Biochemist: The target is an OTU domain-containing protein from Endopterygota: MKREVLKIQGLLVPHHVVPIKGDGSCLFRALSFLIFNSQKQAPLVRRQIVQLVASDWHSFGILSHDANGDNYRSSADYLEEMSQPYCYGGYCELKAAARIYNYRFEVFRSGELYADAGNHGRAVRRLRFTRDLSCGHFDAYVPA

The starting antibody Fv, numbered sequentially along each chain, is: VH: EVQLVQSGPELKKPGASVKVSCKASGYTFTTYFINWVRQAPGQGLEWMGWINTLTGSPTYADDFKGRFVFSLDTSVSTAYLQISSLKAEDTAVYYCERQDPDTNWGQGTLVTVSS VL: DIQVTQSPSSLSASVGDRVTITCITSTDVDDYLNWYQQKPGKVPKLLISGADDLQPGVPSRFSGSGSGTDFTLTISSLQPEDVATYYCLQYDVSPLTFGQGTKVEIK

Predicted starting complex, target first:
Amino acid sequence: MKREVLKIQGLLVPHHVVPIKGDGSCLFRALSFLIFNSQKQAPLVRRQIVQLVASDWHSFGILSHDANGDNYRSSADYLEEMSQPYCYGGYCELKAAARIYNYRFEVFRSGELYADAGNHGRAVRRLRFTRDLSCGHFDAYVPA
Amino acid sequence: EVQLVQSGPELKKPGASVKVSCKASGYTFTTYFINWVRQAPGQGLEWMGWINTLTGSPTYADDFKGRFVFSLDTSVSTAYLQISSLKAEDTAVYYCERQDPDTNWGQGTLVTVSS
Amino acid sequence: DIQVTQSPSSLSASVGDRVTITCITSTDVDDYLNWYQQKPGKVPKLLISGADDLQPGVPSRFSGSGSGTDFTLTISSLQPEDVATYYCLQYDVSPLTFGQGTKVEIK
Repeated sequence: MKREVLKIQGLLVPHHVVPIKGDGSCLFRALSFLIFNSQKQAPLVRRQIVQLVASDWHSFGILSHDANGDNYRSSADYLEEMSQPYCYGGYCELKAAARIYNYRFEVFRSGELYADAGNHGRAVRRLRFTRDLSCGHFDAYVPA
Repeated sequence: EVQLVQSGPELKKPGASVKVSCKASGYTFTTYFINWVRQAPGQGLEWMGWINTLTGSPTYADDFKGRFVFSLDTSVSTAYLQISSLKAEDTAVYYCERQDPDTNWGQGTLVTVSS
Repeated sequence: DIQVTQSPSSLSASVGDRVTITCITSTDVDDYLNWYQQKPGKVPKLLISGADDLQPGVPSRFSGSGSGTDFTLTISSLQPEDVATYYCLQYDVSPLTFGQGTKVEIK
């Protein structure tokens, strides 16, 4: 199992990389693993996230990004497109996940904290992000 | 321990209404959708739809748009299925089920519609 | 809507026989297919999640395989307590769709 070292509060902490299937669902598969200990609940995770975002469009709409990097024009457009299995998730969807599942999610890129969502004091779940947003990939971390 | 406990059997006449309850315990109710599944006597399982317990938003399969209404009371962690204008063909066992990898089913509620 | 065709609709086999039940989906559902067992008069019970993940407490004679459109539930050595109706469910996209069921009986 691949090991990487994460910089957490000034300390170098070893983690195992849990490989995630590389497709349009990789964020949702990584979250499924971190929440349910299985990548196979990715459809459930996607549906919960997408429906929350659409239902609270005021809070989430400005965080949303379509394939071109633009915000979706409406919650209906978002719901229709983001419900499809081939659509990549990003920060908007991570932030919704933190609210639904009551976790703090920390995203690391090259061993450094890159993005985070969720309140401090909650149980922490850690993601590995590689490449950029247009072709980026998510894997999961578990402590070594 | 996760449990879904449904209301008891119902005997109704055609044209009446029924409301089946599904009380959840042992977990945070708003984290998981509640599915509704129908099984007519001697028949297979049929997905009716789900309700998003966080938002209250229902989704119905096409055959269940109209007379079937999903609702919630989150203060008592309970989901409801209401069926109006009951027909004889509505006679079935109705299950609630928590959508998750561990799958927790209610015990089922028999609704019998007979003149 | 994704069509799920389950076969056979019923089967009769002897104790110790290998039993195979199939589900074919009309479109690719990746590995997002569950298998349920329903014994007479009981609520359905999840046996296999995500095509091949055996649930805790389910005997090891049960296994699942497949991805895409073709899925198989296998009982390696049929036992008397396996008399039940078995259902598959695709959960990739809404509406969720069950197979029509396979009734398994002992000869």

Structural biologist: All the structures and binding outcomes here are computed predictions, not assay measurements.

Biochemist: How do heavy-chain Ser57Thr and Gln99Glu, with light-chain Asp31Glu, alter recognition of the target?

Structural biologist: Predicted recognition improves, and this variant becomes the parent sequence. Heavy-chain Glu99 keeps the glutamine's contact with target Leu44 and adds a salt bridge to Arg47. Light-chain Glu31, one carbon longer than aspartate, still rests against target Lys40 and now pairs with Arg29. Heavy-chain position 57 makes no lasting contact either way. The new charge pairs plausibly help, though no single mutation can take the credit.

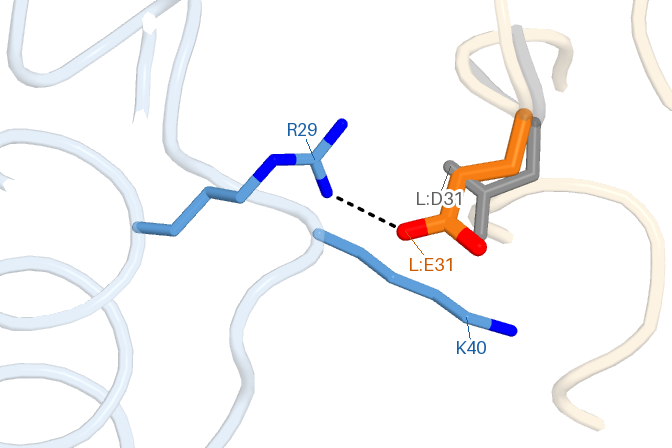
Light-chain Asp31Glu beside target Arg29 and Lys40, with the old side chain gray, the new one orange and target residues blue. Each close-up shows one of several predicted models, with close polar atoms joined by dashes; the description keeps to bonds found in a majority of the models.

Biochemist: Does heavy-chain Pro101Ile, with light-chain Asp53Glu and Leu96Phe, strengthen binding?

Structural biologist: No, predicted binding gets weaker, so the parent sequence stays. Light-chain Glu53 still touches target Lys40 but trades their salt bridge for a hydrogen bond to Ser38, while light-chain Glu31 picks up a bridge to that lysine. Light-chain Phe96 meets target Arg47 more fully than leucine does, and heavy-chain Ile101 keeps proline's contact with target Gln41. These mixed changes leave the cause unclear.

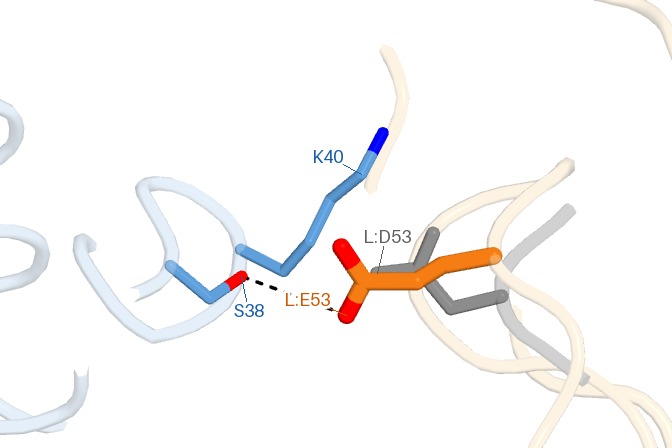
Light-chain Asp53Glu with target Ser38 and Lys40.

Biochemist: Which way does affinity move with heavy-chain Asn52Thr plus light-chain Glu31Asp and Asp92Tyr?

Structural biologist: Computed affinity stays put, and so does the parent sequence. Heavy-chain Thr52 lies against target Gln51 but lacks asparagine's hydrogen bonds to Gln48 and Gln51. The shorter light-chain Asp31 loses the bridge to target Arg29, and light-chain Tyr92 exchanges a backbone hydrogen bond to target Arg47 for contact with Pro85. Placing a ring against that proline may offset the polar losses.

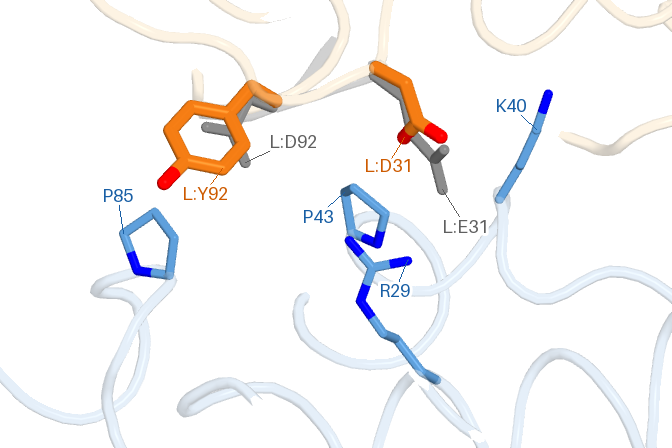
Light-chain Asp92Tyr and Glu31Asp with target Arg29, Lys40, Pro43 and Pro85.

Biochemist: In what direction, if any, does light-chain Ser49Leu move binding?

Structural biologist: Neither up nor down in the model, and it is not kept. This framework leucine presses against target Lys40, which serine only grazes. However, light-chain Asp53 loses its salt bridge to that lysine, and light-chain Glu31 switches its bridge from target Arg29 to Lys40 while losing its packing there. The gains and losses seem to cancel.

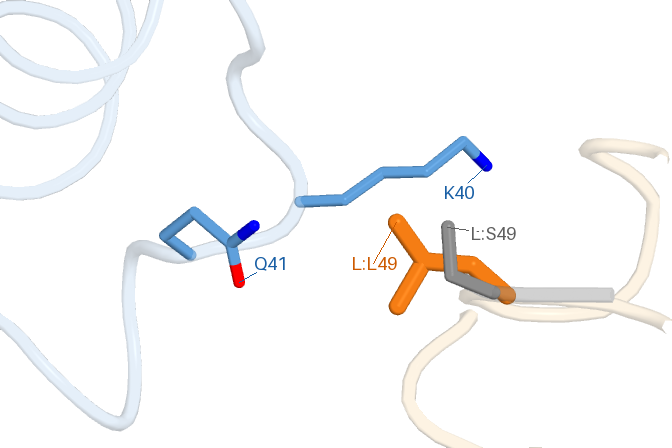
Light-chain Ser49Leu with target Lys40 and Gln41.

Biochemist: Does light-chain Val93Ile make the antibody stick better?

Structural biologist: No, predicted binding stays roughly where it is, and valine remains. Both branched side chains sit against target Pro85 from CDR-L3, so the extra carbon appears to add little.

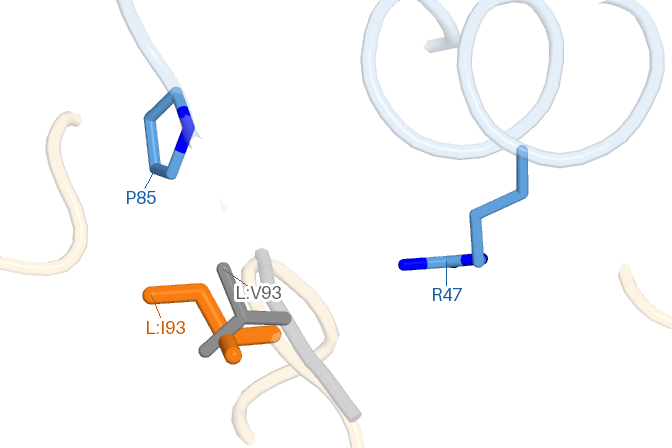
Light-chain Val93Ile with target Arg47 and Pro85.

Biochemist: Does the light-chain Tyr91Leu variant hold on more tightly?

Structural biologist: Seemingly not; its predicted grip loosens sharply, so tyrosine stays. This CDR-L3 tyrosine hydrogen-bonds to the backbone of target Lys40 and lies against Pro43. Leucine loses both interactions, keeping only its own backbone hydrogen bond to target Arg47. As the sole mutation, it shows that this side chain matters, probably because it combines a flat packing surface with a well-placed hydroxyl.

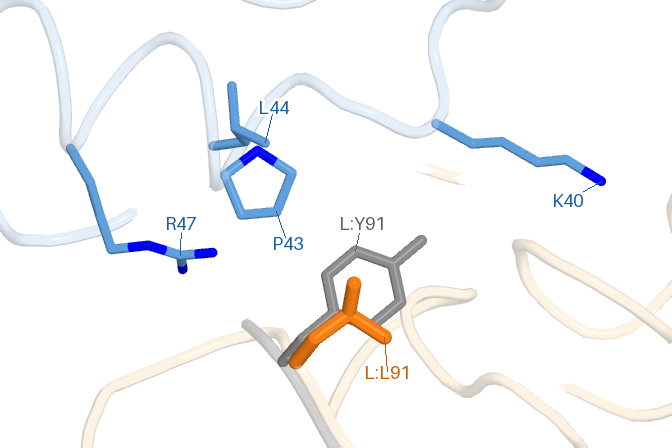
Light-chain Tyr91Leu with target Lys40, Pro43, Leu44 and Arg47.

Biochemist: How does heavy-chain Phe33Leu alter recognition?

Structural biologist: Modelled recognition is essentially unchanged, and the parent sequence stands. In CDR-H1, phenylalanine contacts target Arg47, Gln48 and Gln51, whereas leucine reaches only Arg47 and Gln48. An aromatic ring therefore seems dispensable against this polar stretch of helix.

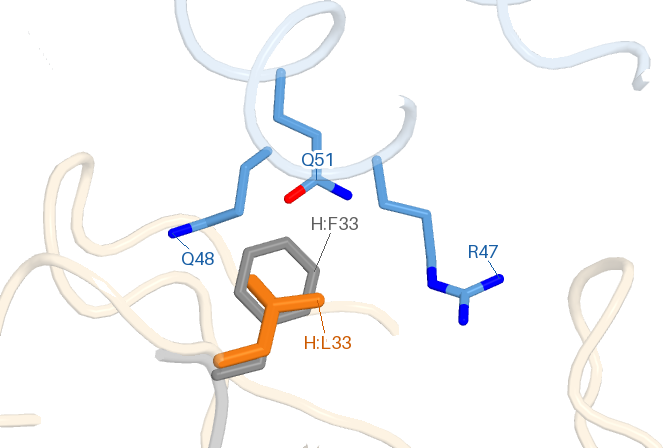
Heavy-chain Phe33Leu with target Arg47, Gln48 and Gln51.

Biochemist: Do light-chain Glu31Lys and Leu96Phe strengthen binding?

Structural biologist: No, predicted binding gets far weaker, and both are dropped. In the parent sequence, light-chain Glu31 pairs with target Arg29 and touches Lys40, while light-chain Leu96 skims target Arg47. The variant cannot be placed reliably on the target, so its contacts are unknown. Repulsion between the new lysine and that basic patch is plausible, but the phenylalanine may also contribute.

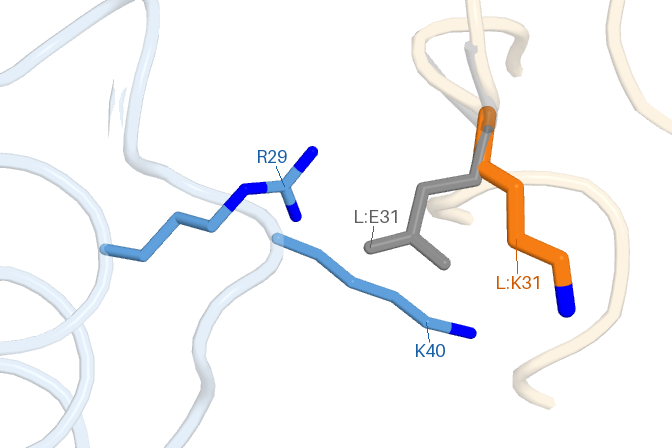
Light-chain Glu31Lys, laid onto the parent sequence's pose, with target Arg29 and Lys40.

Biochemist: Which way does affinity move with heavy-chain Leu54Met?

Structural biologist: Hardly at all in the prediction, so leucine stays. This CDR-H2 leucine meets target Leu52, and the flexible methionine reaches Ile100 as well. Either seems to suit this hydrophobic spot, with no clear reward for the extra reach.

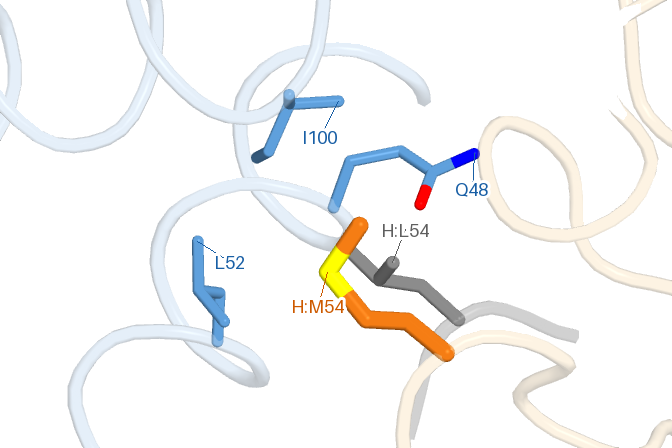
Heavy-chain Leu54Met with target Gln48, Leu52 and Ile100.

Biochemist: In what direction, if any, do heavy-chain Asp100Phe and Pro101Ile, with light-chain Tyr91Phe, move binding?

Structural biologist: Steeply downward in the model, and none is kept. Lacking the hydroxyl, light-chain Phe91 loses the hydrogen bond to the target's Lys40 backbone, though its contacts with Pro43 and Arg47 survive. Heavy-chain Phe100 finds no steady partner where aspartate brushes target Leu44, and heavy-chain Ile101 still meets target Gln41. Elsewhere, heavy-chain Asn52 loses its hydrogen bond to target Gln51, and heavy-chain Glu99 its bridge to target Arg47. These polar losses may explain the drop, but I cannot assign it to one mutation.

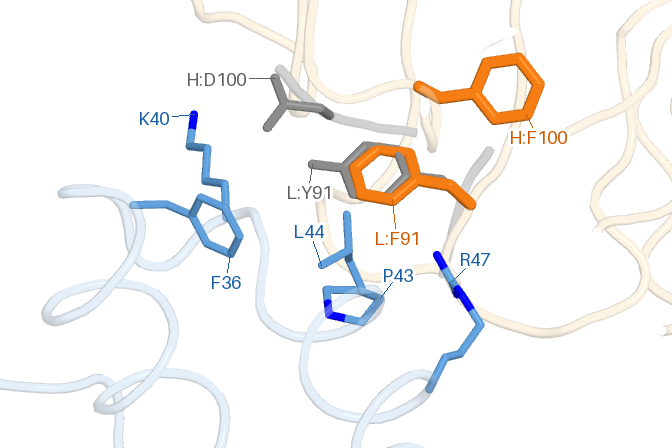
Light-chain Tyr91Phe and heavy-chain Asp100Phe with target Phe36, Lys40, Pro43, Leu44 and Arg47.

Biochemist: Does light-chain Glu31Leu make the antibody stick better?

Structural biologist: No, computed binding is about the same, and glutamate remains. Leucine gives up the salt bridge to target Arg29 and scarcely reaches Lys40. Meanwhile, light-chain Asp30 no longer sits near the like-charged target Asp23, which may compensate. Either way, the bridge from position 31 looks dispensable.

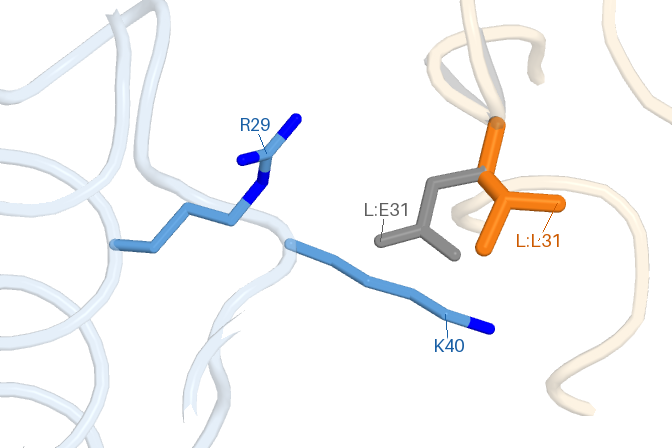
Light-chain Glu31Leu with target Arg29 and Lys40.

Biochemist: Does the variant with heavy-chain Thr59Ala and light-chain Tyr32Val and Gly50Asn hold on more tightly?

Structural biologist: Seemingly not; its predicted grip is far looser, and it is discarded. No trustworthy arrangement of the complex emerges, so only the old contacts offer clues. Light-chain Tyr32 hydrogen-bonds to target Arg29 and lies against Lys40 and Pro43, light-chain Gly50 bonds through its backbone to target Lys40, and heavy-chain Thr59 just brushes target Gln51. Valine lacks tyrosine's reach and hydroxyl, and asparagine might crowd the glycine site, but their effects cannot be separated.

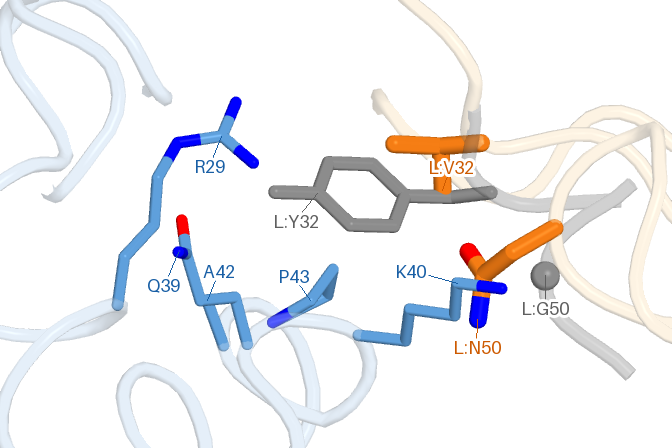
Light-chain Tyr32Val and Gly50Asn with target Arg29, Gln39, Lys40, Ala42 and Pro43.

Biochemist: How do heavy-chain Phe33Asn and light-chain Ser94Ala alter recognition?

Structural biologist: Predicted recognition improves, and both enter the parent sequence. Heavy-chain Asn33 replaces the ring's packing against target Arg47, Gln48 and Gln51 with a hydrogen bond to Gln48, and heavy-chain Asn52 now nestles against target Gln51. Light-chain position 94 has no stable contact before or after. An amide may suit these glutamines better than phenylalanine or leucine does, although an indirect effect of the alanine remains possible.

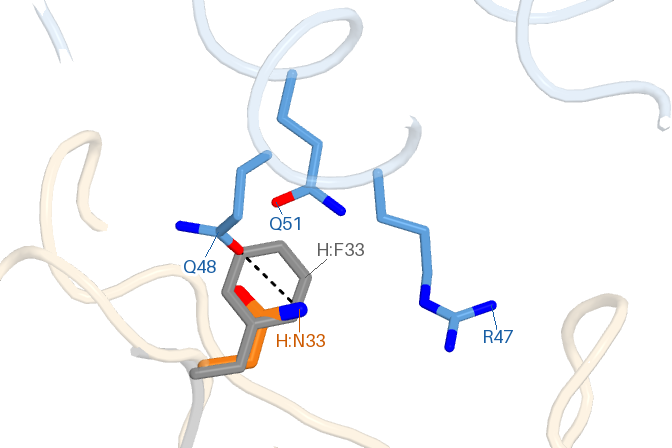
Heavy-chain Phe33Asn with target Arg47, Gln48 and Gln51.

Biochemist: Do heavy-chain Asn33Leu, Asp100Val and Pro101Leu strengthen binding?

Structural biologist: No, modelled binding weakens, so the parent sequence stays. Heavy-chain Leu33 touches target Arg47 but loses the hydrogen bond to Gln48, and heavy-chain Asn52 loses its packing against target Gln51. In CDR-H3, Val100 only grazes target Gln41 and Leu44, while Leu101 keeps target Gln41 but swaps Phe36 for Lys40. The new hydrophobic side chains apparently fail to repay the lost contacts.

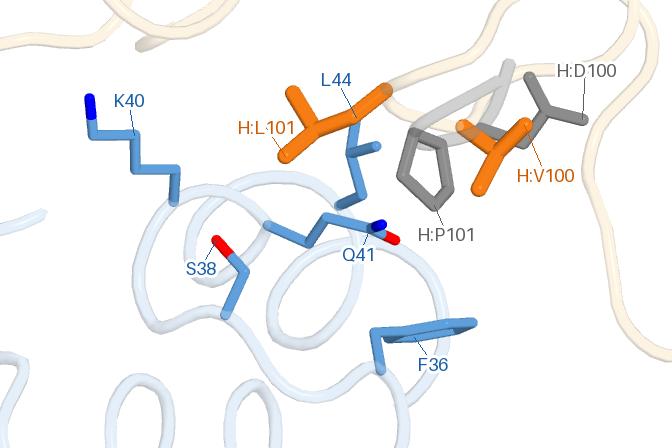
Heavy-chain Pro101Leu and Asp100Val with target Phe36, Ser38, Lys40, Gln41 and Leu44.

Biochemist: Which way does affinity move with heavy-chain Tyr32Phe?

Structural biologist: It is predicted to stay put, and tyrosine is retained. Either ring rests against target Phe36, suggesting that the hydroxyl contributes little at this CDR-H1 position.

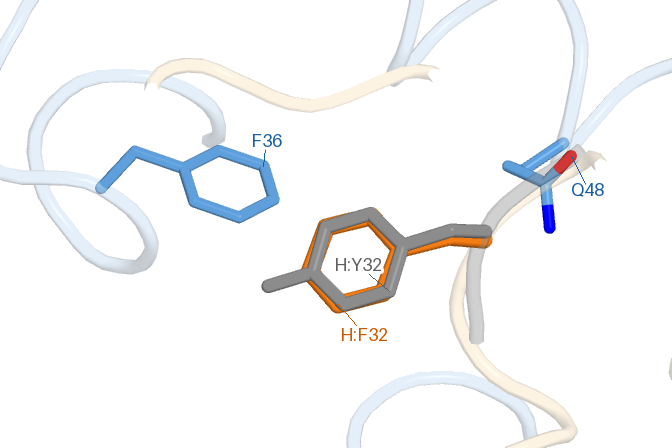
Heavy-chain Tyr32Phe with target Phe36 and Gln48.

Biochemist: In what direction, if any, does heavy-chain Asp100Ser move binding?

Structural biologist: Upward in the prediction, and serine joins the parent sequence. Like aspartate, it makes only glancing contact with target Leu44, while elsewhere heavy-chain Thr31 gains contact with target Tyr101. A small, neutral, polar residue may let CDR-H3 settle more favorably, but the local contacts do not explain the gain.

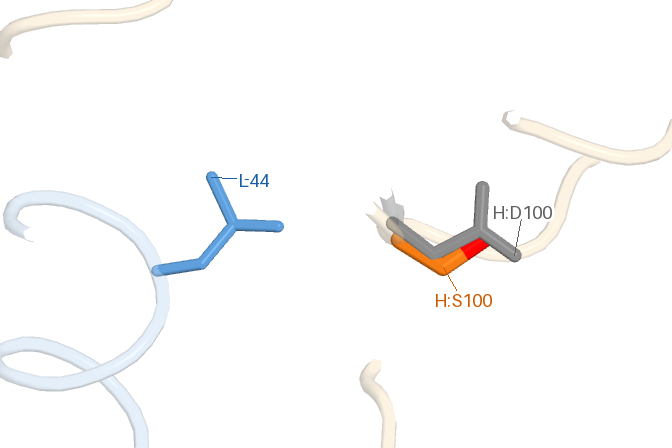
Heavy-chain Asp100Ser with target Leu44.

Biochemist: Does heavy-chain Asn52Ile make the antibody stick better?

Structural biologist: No, it makes predicted binding worse, so asparagine stays. Isoleucine still lies against target Gln51 but cannot reproduce the amide's hydrogen bonds to Gln48 and Gln51. Nearby, heavy-chain Thr55 loses contact with target Leu52. Those bonds probably help, yet the earlier threonine variant also lacks them and breaks even, so isoleucine's bulk or that variant's other mutations may matter too.

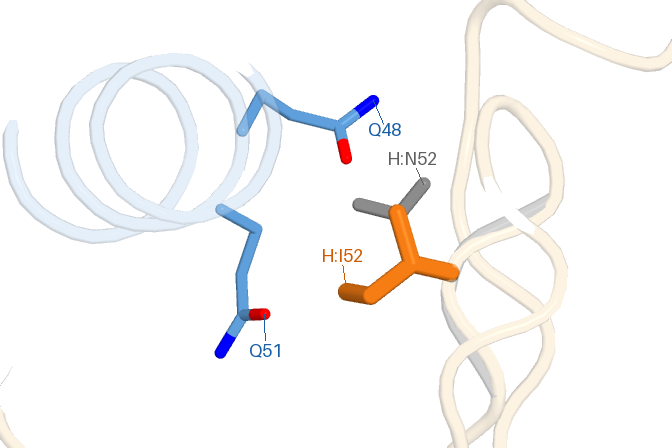
Heavy-chain Asn52Ile with target Gln48 and Gln51.

Biochemist: Which design comes out best overall?

Structural biologist: The one carrying heavy-chain Phe33Asn, Ser57Thr, Gln99Glu and Asp100Ser with light-chain Asp31Glu and Ser94Ala. It is predicted to bind far better than the starting antibody, with a confidently modelled interface. Its sequence is: VH: EVQLVQSGPELKKPGASVKVSCKASGYTFTTYNINWVRQAPGQGLEWMGWINTLTGTPTYADDFKGRFVFSLDTSVSTAYLQISSLKAEDTAVYYCERESPDTNWGQGTLVTVSS VL: DIQVTQSPSSLSASVGDRVTITCITSTDVDEYLNWYQQKPGKVPKLLISGADDLQPGVPSRFSGSGSGTDFTLTISSLQPEDVATYYCLQYDVAPLTFGQGTKVEIK

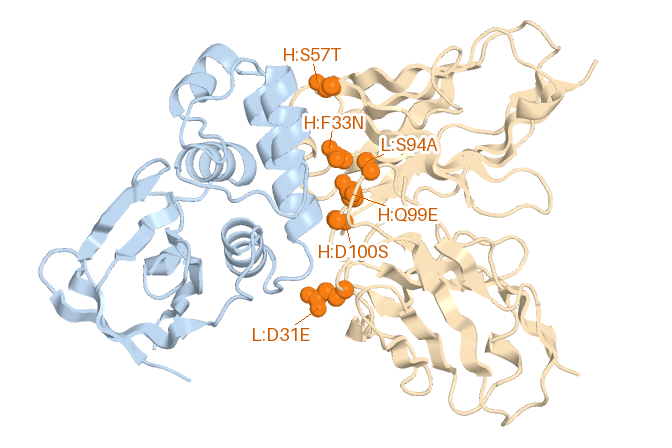
The whole final complex, with the target pale blue, the antibody pale orange and side chains that differ from the start as orange spheres.

Biochemist: What does this target want from a binder?

Structural biologist: The predictions favor tyrosines and acidic residues around its basic patch. Light-chain Tyr91, against target Lys40 and Pro43, has the clearest support; light-chain Tyr32 and Gly50 look worth preserving, though the evidence comes from a combined variant. Light-chain Asp30 pairs with target Lys21 and Arg29, light-chain Asp52 and Asp53 with target Lys40, and heavy-chain Glu99 with target Arg47.

On the heavy chain, they also favor amides at positions 33 and 52 facing target Gln48 and Gln51, and serine at position 100. Tyrosine or phenylalanine serves at position 32 against target Phe36, as does leucine or methionine at position 54 against target Leu52.

They argue against trading the hydrogen-bonding side chains of light-chain Tyr91 or heavy-chain Asn52 for hydrophobic ones. Less certainly, since these mutations never appear alone, they disfavor lysine at light-chain position 31, phenylalanine at light-chain position 96, and bulky hydrophobic replacements at heavy-chain positions 100 and 101. Simply enlarging a side chain for more packing brings no predicted gain here.